User: A phenylalanine on a target helix sits at the heart of this site, offering its ring to a 92-residue minibinder. The target is the UPF0291 protein FD13_GL001499 from Levilactobacillus.

Target: MDLMAETTMDTLLVRINELAHKAKGTGLTDDETAERADLRQQYLKLFRASFKSQIETMAVFDKDGNEVTPKKVQKLQRAKGLRDN

Starting binder: SEYIVYIFDEKGKLYVSDDFEKILKELKKYFSERGDKFLKKFIERLKEVFKMSEEEALKFIAYLIRERLAEEFGFEIDENEPPYDVKRVLEQ

In silico complex, binder last:
């Protein structure tokens, strides 16, 4: 089951930053320009998933102070050890 | 509807709604007042990777918060709703 244990976002960032430095210097080839666009799209997908995962750990309250966090989300929070009830 | 949300720890609260402009206004207040490490990291990555200004990054974050609320509470997001600059980033 060890398929892809590496931190994909960190790997993408390293290469994106390398291309950014080269762009400021000698410039990018057409292939490197296409590579950067593709890497940015991959990074965006992972970024959105990461941020949404963090938001899923939120507790939601109405304006009267009553918790209205959906029960499905409460279940996830219990599984992650973020709530006891 | 208006909601109070703990986004990053139990001491920080972000007041949100189903209205993008209200989310953005409250997010800007939250970020300016608290110096939240988590939000800082996400904002820095958006600026670094996509060359966003801080304001553009905050708009993108506000959109993601609203998108998540829509999924949780079942309201629809109009396809014209994300600001033009955020929509362009999403389509790349």
């Amino acid at each position: 089951m060890d398929l892809m244990a590496e931190t994909t976002m960190d790997t993408l960032l390293v290469r994106i930053n390398e291309l950014a430095h080269k762009a400021k210097g000698t410039g990018l080839t057409d292939d490197e320009t296409a590579e950067r666009a593709d890497l940015r799209q991959q990074y965006l997908k992972l970024f959105r998933a990461s941020f949404k995962s963090q938001i899923e750990t939120m507790a939601v309250f109405d304006k009267d102070g009553n918790e209205v966090t959906p029960k499905k989300v409460q279940k996830l929070q219990r599984a992650k050890g973020l709530r006891d009830n | 509807s208006e909601y109070i949300v703990y986004i990053f720890d139990e001491k920080g609260k972000l007041y949100v709604s189903d209205d993008f402009e209200k989310i953005l206004k409250e997010l800007k207040k939250y970020f300016s007042e608290r110096g939240d490490k988590f939000l800082k990291k996400f904002i820095e990555r958006l600026k670094e990777v996509f060359k966003m200004s801080e304001e553009e990054a905050l708009k993108f974050i506000a959109y993601l918060i609203r998108e998540r609320l829509a999924e949780e509470f079942g309201f629809e997001i109009d396809e014209n709703e994300p600001p033009y600059d955020v929509k362009r980033v999403l389509e790349q």

How do they fit together?

Reply: All structures here, and the effects of all mutations, are inferred from computed predictions rather than measured. The binder's second and third helices surround that ring, target Phe51, and neighboring Phe47. Its first strand pairs with the target strand spanning Met58 to Phe61.

User: Does Phe8Leu/Phe42Tyr render the binder less effective at binding the target?

Reply: No, it is predicted to be more effective, and becomes the running best. In a binder loop, Phe8 has no steady contact, whereas Leu8 forms a backbone hydrogen bond with target Thr57 and rests against Ala59 and Gln77. On the binder's second helix, Tyr42 still meets target Phe47, Ser50 and Phe51, reaches Gln54, and hydrogen-bonds to Ser50, as its added hydroxyl allows. Either mutation could account for the gain.

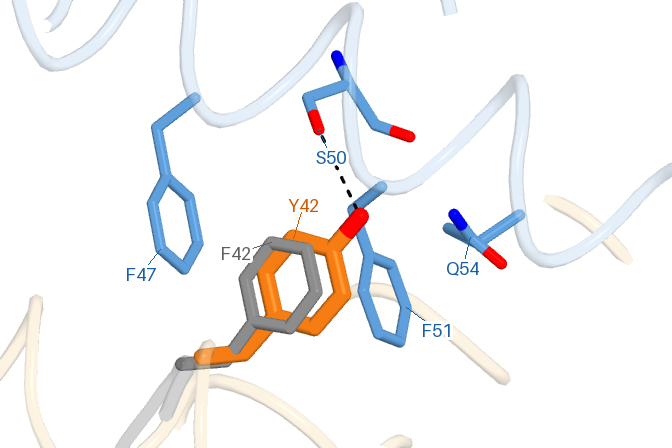
Phe42Tyr beside target Phe47, Ser50, Phe51 and Gln54, with the old side chain gray, the new one orange and target residues blue. These views use one predicted model apiece and draw its polar contacts as dashes; the text goes by what most predictions agree on, which may be fewer bonds.

User: Does the Leu64Met/Arg68Lys/Glu72Met variant show enhanced affinity over the running best?

Reply: No, predicted affinity is comparable, so it is not kept. On the binder's third helix, Met64 touches target Phe47, Arg48 and Phe51 just as leucine does. Binder Lys68 exchanges contact with target Lys52 for a salt bridge to Glu56, and binder Met72 extends from target Pro70 to Val73. Similar chemistry at 64 and 68 may explain why so little changes.

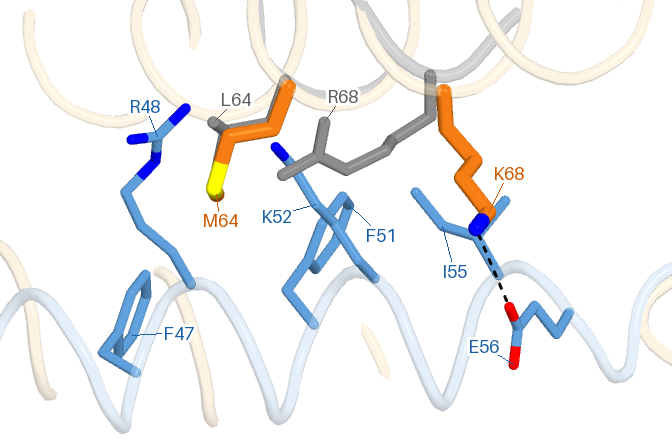
Leu64Met and Arg68Lys near target Phe47, Phe51, Ile55 and Glu56.

User: Verdict on Phe73Tyr?

Reply: Neutral in the prediction, and the running best stands. At the end of the binder's third helix, the ring stays on target Val60, leaves Val68 for Thr69, Pro70 and Val73, and gains a hydrogen bond to the Met58 backbone. That bond may only repay the cost of taking a hydroxyl out of water.

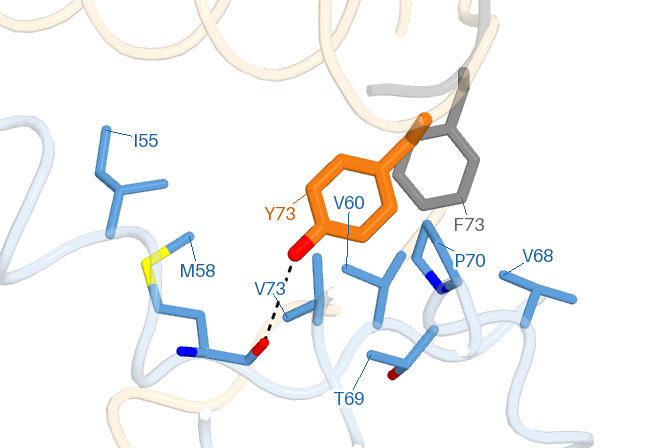
Phe73Tyr among target Met58, Val60, Pro70 and Val73.

User: Consider Ile4Leu/Phe50Ile. Does it raise, lower, or preserve binding to the target?

Reply: It lowers predicted binding and is dropped. On the binder's first strand, Leu4 loses the backbone hydrogen bond to target Phe61. On its second helix, Ile50 keeps target Arg40, Tyr43 and Leu44 as neighbors, but offers less surface than a ring. Binder Tyr42 also loses its hold on target Ser50. The blame cannot be assigned to one mutation.

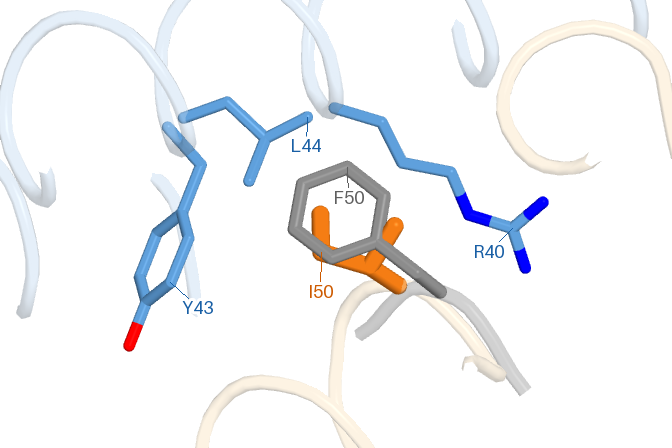
Phe50Ile against target Arg40, Tyr43 and Leu44.

User: Does Ile4Thr make the binder less effective?

Reply: No, it is modelled as equally effective, leaving the running best unchanged. Binder Thr4 retains the hydrogen bond with target Phe61. That bond joins backbones, and threonine, branched near the backbone like isoleucine, generally suits a strand.

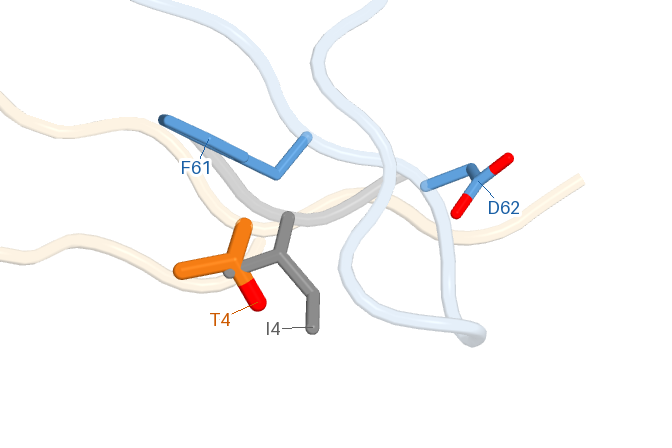
Ile4Thr beside target Phe61 and Asp62.

User: Does Tyr42Phe/Arg45Phe/Val49Phe enhance affinity over the running best?

Reply: No, predicted affinity is greatly diminished, and the variant is discarded. In the running best, binder Tyr42 bonds to target Ser50, binder Arg45 lies against target Leu13 and Tyr43, and binder Val49 meets target Tyr43 and Arg40. The variant cannot be placed reliably, so its contacts are unknown. Since the starting binder accommodates Phe42, the new rings at 45 and 49 on the second helix are the likelier trouble.

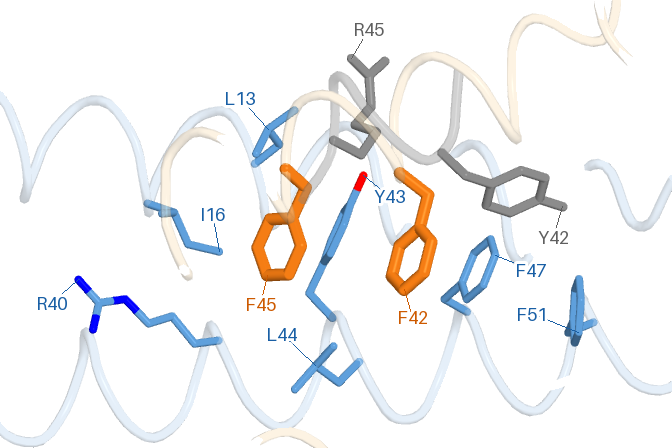
Tyr42Phe and Arg45Phe with target Leu13, Tyr43, Phe47 and Phe51.

User: Verdict on Tyr3Trp/Tyr6Met/Lys41Asn?

Reply: Neutral by prediction, and not carried forward. Binder Tyr3 rests on target Val60 and Val68, while binder Tyr6 pairs with the backbone of target Ala59 and touches Phe61. Their replacements only graze the target, and binder position 41 has no steady contact either way. The contacts don't explain why the looser strand costs nothing apparent.

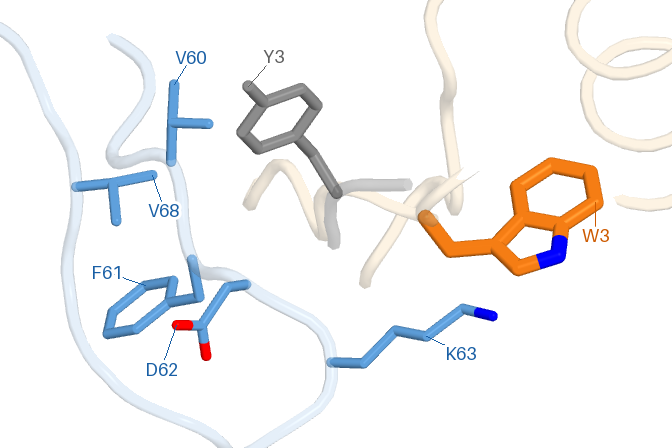
Tyr3Trp near target Val60, Phe61, Asp62 and Val68.

User: Consider Phe60Met/Gln92Arg. Does it raise, lower, or preserve binding?

Reply: It preserves computed binding, so the running best stays. On the binder's third helix, Met60 holds target Leu44 but lets go of Phe47. At the binder's tail, Arg92 loses a backbone hydrogen bond to target Gln41. New contacts along the paired strands may compensate.

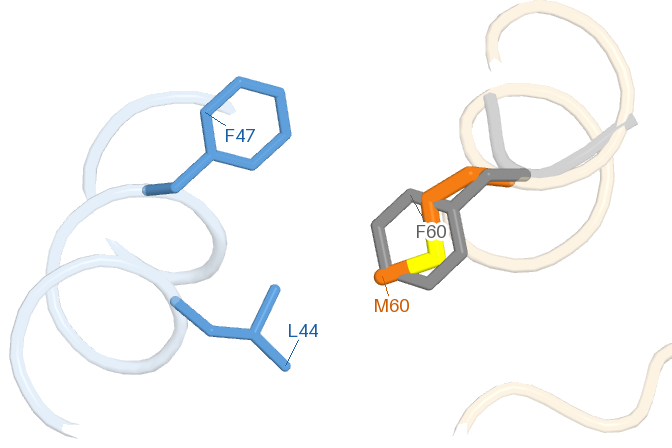
Phe60Met beside target Leu44 and Phe47.

User: Does Glu2Asp/Glu48Met/Val49Ala leave the binder less effective?

Reply: No, it is expected to bind equally well, and is not adopted. Binder position 2 remains peripheral. Binder Met48 keeps contact with target Leu13 but loses glutamate's hydrogen bond to Asn17. Binder Ala49 retains both the backbone bond to target Arg40 and the contact with Tyr43, suggesting that a small side chain suffices there.

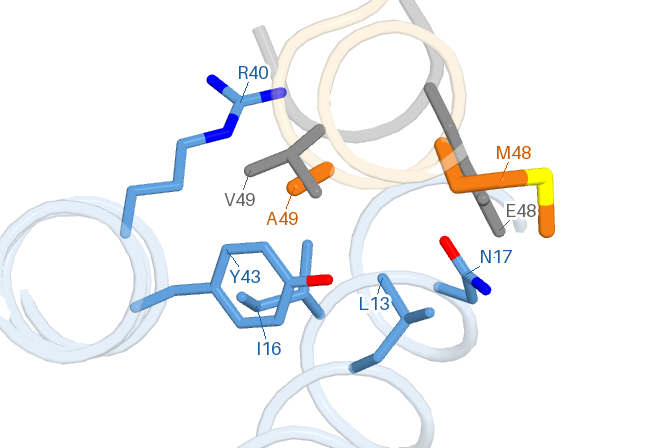
Val49Ala and Glu48Met near target Leu13, Asn17, Arg40 and Tyr43.

User: Does the Leu46Phe variant show enhanced affinity?

Reply: No, modelled affinity is comparable, and leucine stays. From the binder's second helix, the larger side chain reaches beyond target Phe47 to Tyr43 and Leu44. Meanwhile binder Tyr42 loses its hydrogen bonding to target Ser50, so gain and loss may cancel.

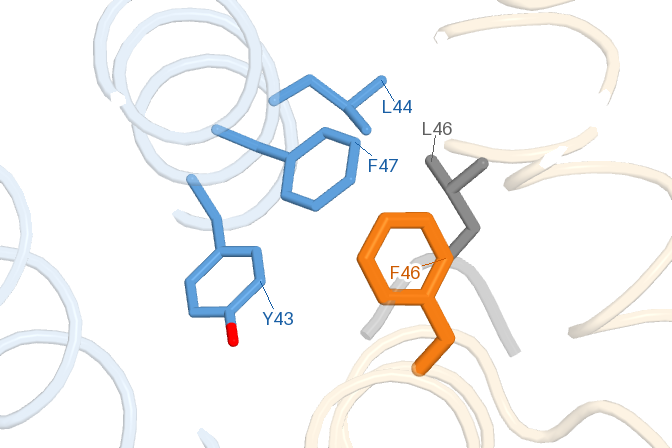
Leu46Phe against target Tyr43, Leu44 and Phe47.

User: Verdict on Ile65Glu/Glu71Met/Glu72Gln?

Reply: Strongly detrimental to predicted binding, so it is rejected. The binder shifts on the target. Its Glu65 forms a salt bridge with target Arg48, but puts a charge against Phe51, where isoleucine offers a nonpolar surface. Binder Met71 makes only glancing contact, and Gln72 leaves target Pro70 to bond with the Ile55 and Met58 backbones. Burying a charge is a plausible cause, though this step doesn't isolate it.

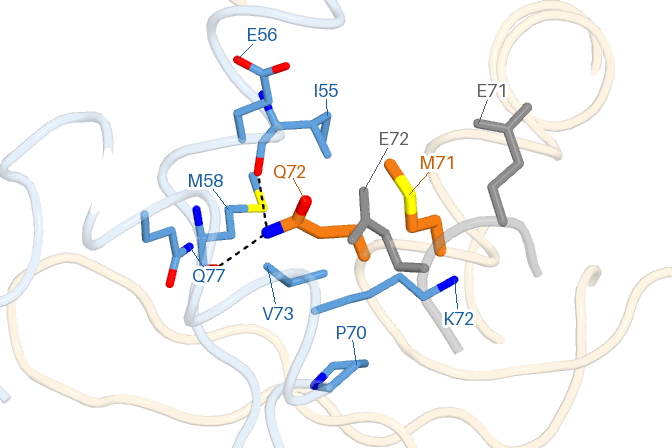
Glu72Gln and Glu71Met with target Ile55, Met58, Pro70 and Val73.

User: Consider Leu8Val/Leu64Gln/Glu72Ile. Is binding raised, lowered, or preserved?

Reply: Lowered, according to the prediction, and the running best holds. The shorter binder Val8 loses the backbone bond to target Thr57 and the packing against Ala59 and Gln77. Polar binder Gln64 hydrogen-bonds to target Arg48 but gives up Phe47. Binder Ile72 still touches target Pro70, making the losses at 8 and 64 the likelier explanations.

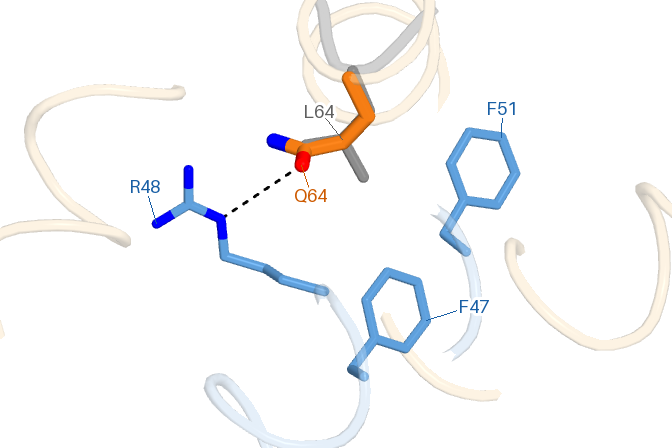
Leu64Gln beside target Phe47, Arg48 and Phe51.

User: Does Ile4Trp/Asp9Tyr render the binder less effective?

Reply: No, it is computed to be equally effective, and is not kept. Binder Trp4 leans on target Lys63 and loses the backbone bond to Phe61. In the binder's loop, Tyr9 settles against target Leu82, which aspartate only brushes. Either the new packing compensates or that bond is dispensable, which casts some suspicion back on Phe50Ile in the earlier Ile4Leu/Phe50Ile step.

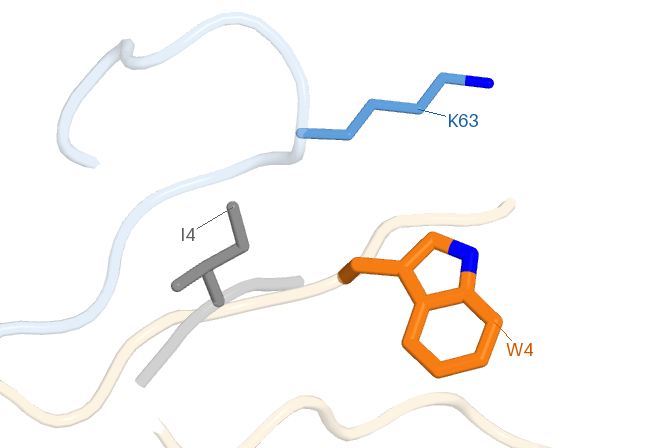
Ile4Trp near target Lys63, with the old binder laid onto the new pose.

User: Does Ile65Met show enhanced affinity over the running best?

Reply: Yes, predicted affinity is enhanced, and Met65 joins Leu8 and Tyr42 in the running best. From the binder's third helix, isoleucine touches only target Phe51, while methionine also reaches Ile55 and Met58. Some contacts elsewhere lapse, including binder Phe38 on target Phe51, but this mutation alone earns the gain. Its long, flexible, uncharged side chain probably fills the hydrophobic patch more fully.

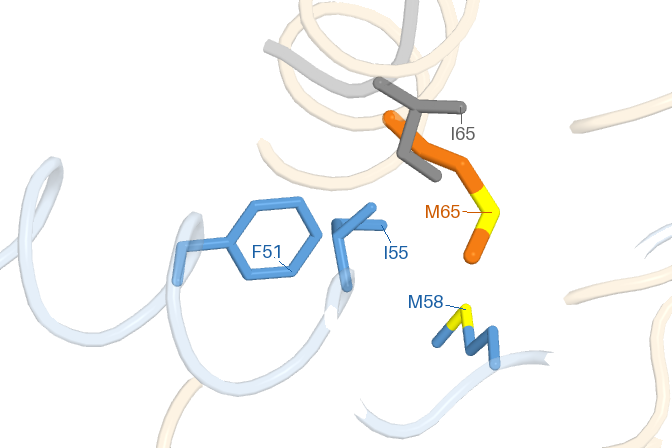
Ile65Met against target Phe51, Ile55 and Met58.

User: Verdict on Val49Leu/Leu64Met/Glu91Val?

Reply: Strongly detrimental in the prediction, so none is carried forward. Binder Leu49 keeps valine's contacts with target Ile16, Arg40 and Tyr43. Binder Met64 also keeps its partners, and Val91, on the fourth helix, just skims target Gln41. Binder Met65 loses target Ile55, but the contacts hardly explain so large a fall. Since Met64 appears in an earlier neutral step, bulk at 49 is a suspect, though unproven.

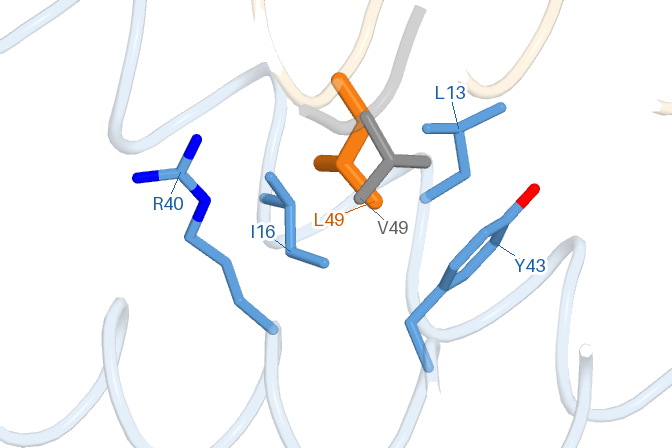
Val49Leu among target Leu13, Ile16, Arg40 and Tyr43.

User: Consider Arg68Leu/Phe73Tyr/Phe75Leu. Does it raise, lower, or preserve binding?

Reply: It raises predicted binding and becomes the running best. Binder Leu68 covers target Phe51, Lys52 and Ile55 as arginine does, without placing a positive charge beside that lysine. Binder Tyr73 adds hydrogen bonds to the target backbone at Ile55 and Met58, and Leu75, in the following loop, stays on target Val60. Binder Glu71 gains a salt bridge with target Arg48. Phe73Tyr alone is neutral in the earlier background, so the benefit may come from its companions or from the combination.

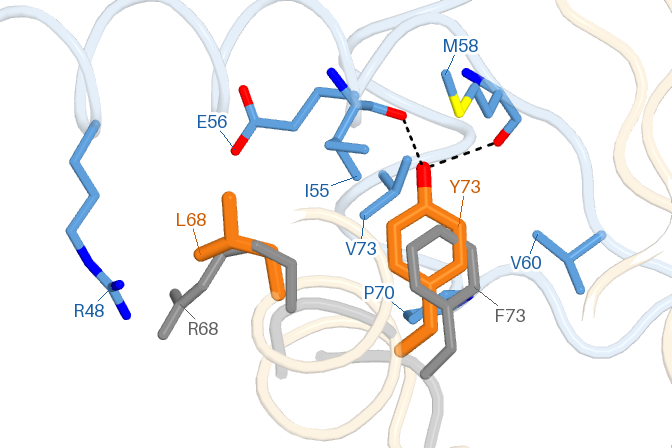
Phe73Tyr and Arg68Leu with target Ile55, Met58, Val60 and Pro70.

User: Which design is best overall?

Reply: The one carrying Phe8Leu/Phe42Tyr/Ile65Met/Arg68Leu/Phe73Tyr/Phe75Leu. It is predicted to bind far better than the start, with a confidently modelled interface.

Its sequence: SEYIVYILDEKGKLYVSDDFEKILKELKKYFSERGDKFLKKYIERLKEVFKMSEEEALKFIAYLMRELLAEEYGLEIDENEPPYDVKRVLEQ

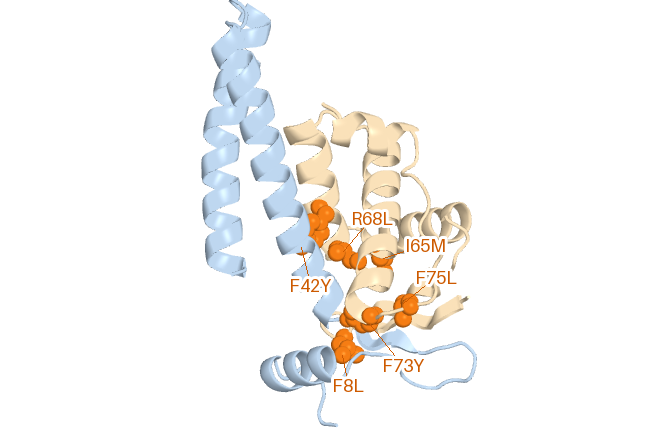
The whole final complex, with the target pale blue, the binder pale orange and side chains that differ from the start as orange spheres.

User: What does this target want from a binder?

Reply: The predictions favor hydrophobic cover over target Phe47, Phe51, Ile55 and Met58. The clearest evidence is for methionine at binder position 65, supported in the best design by leucines at 46, 64 and 68. Around that core, they favor binder Leu8 pairing with target Thr57, binder Tyr42 bonding to target Ser50, and binder Tyr73 reaching the target backbone, although each improves the design only alongside other mutations. Binder glutamates at 67, 71 and 72 complement target Arg48 and Lys52.

Binder positions 3, 4, 6 and 60 tolerate some variety. Judging from combined mutations, the changes to avoid are a charge at 65, a polar residue at 64, smaller side chains at 8 and 50, and anything larger than valine at 49.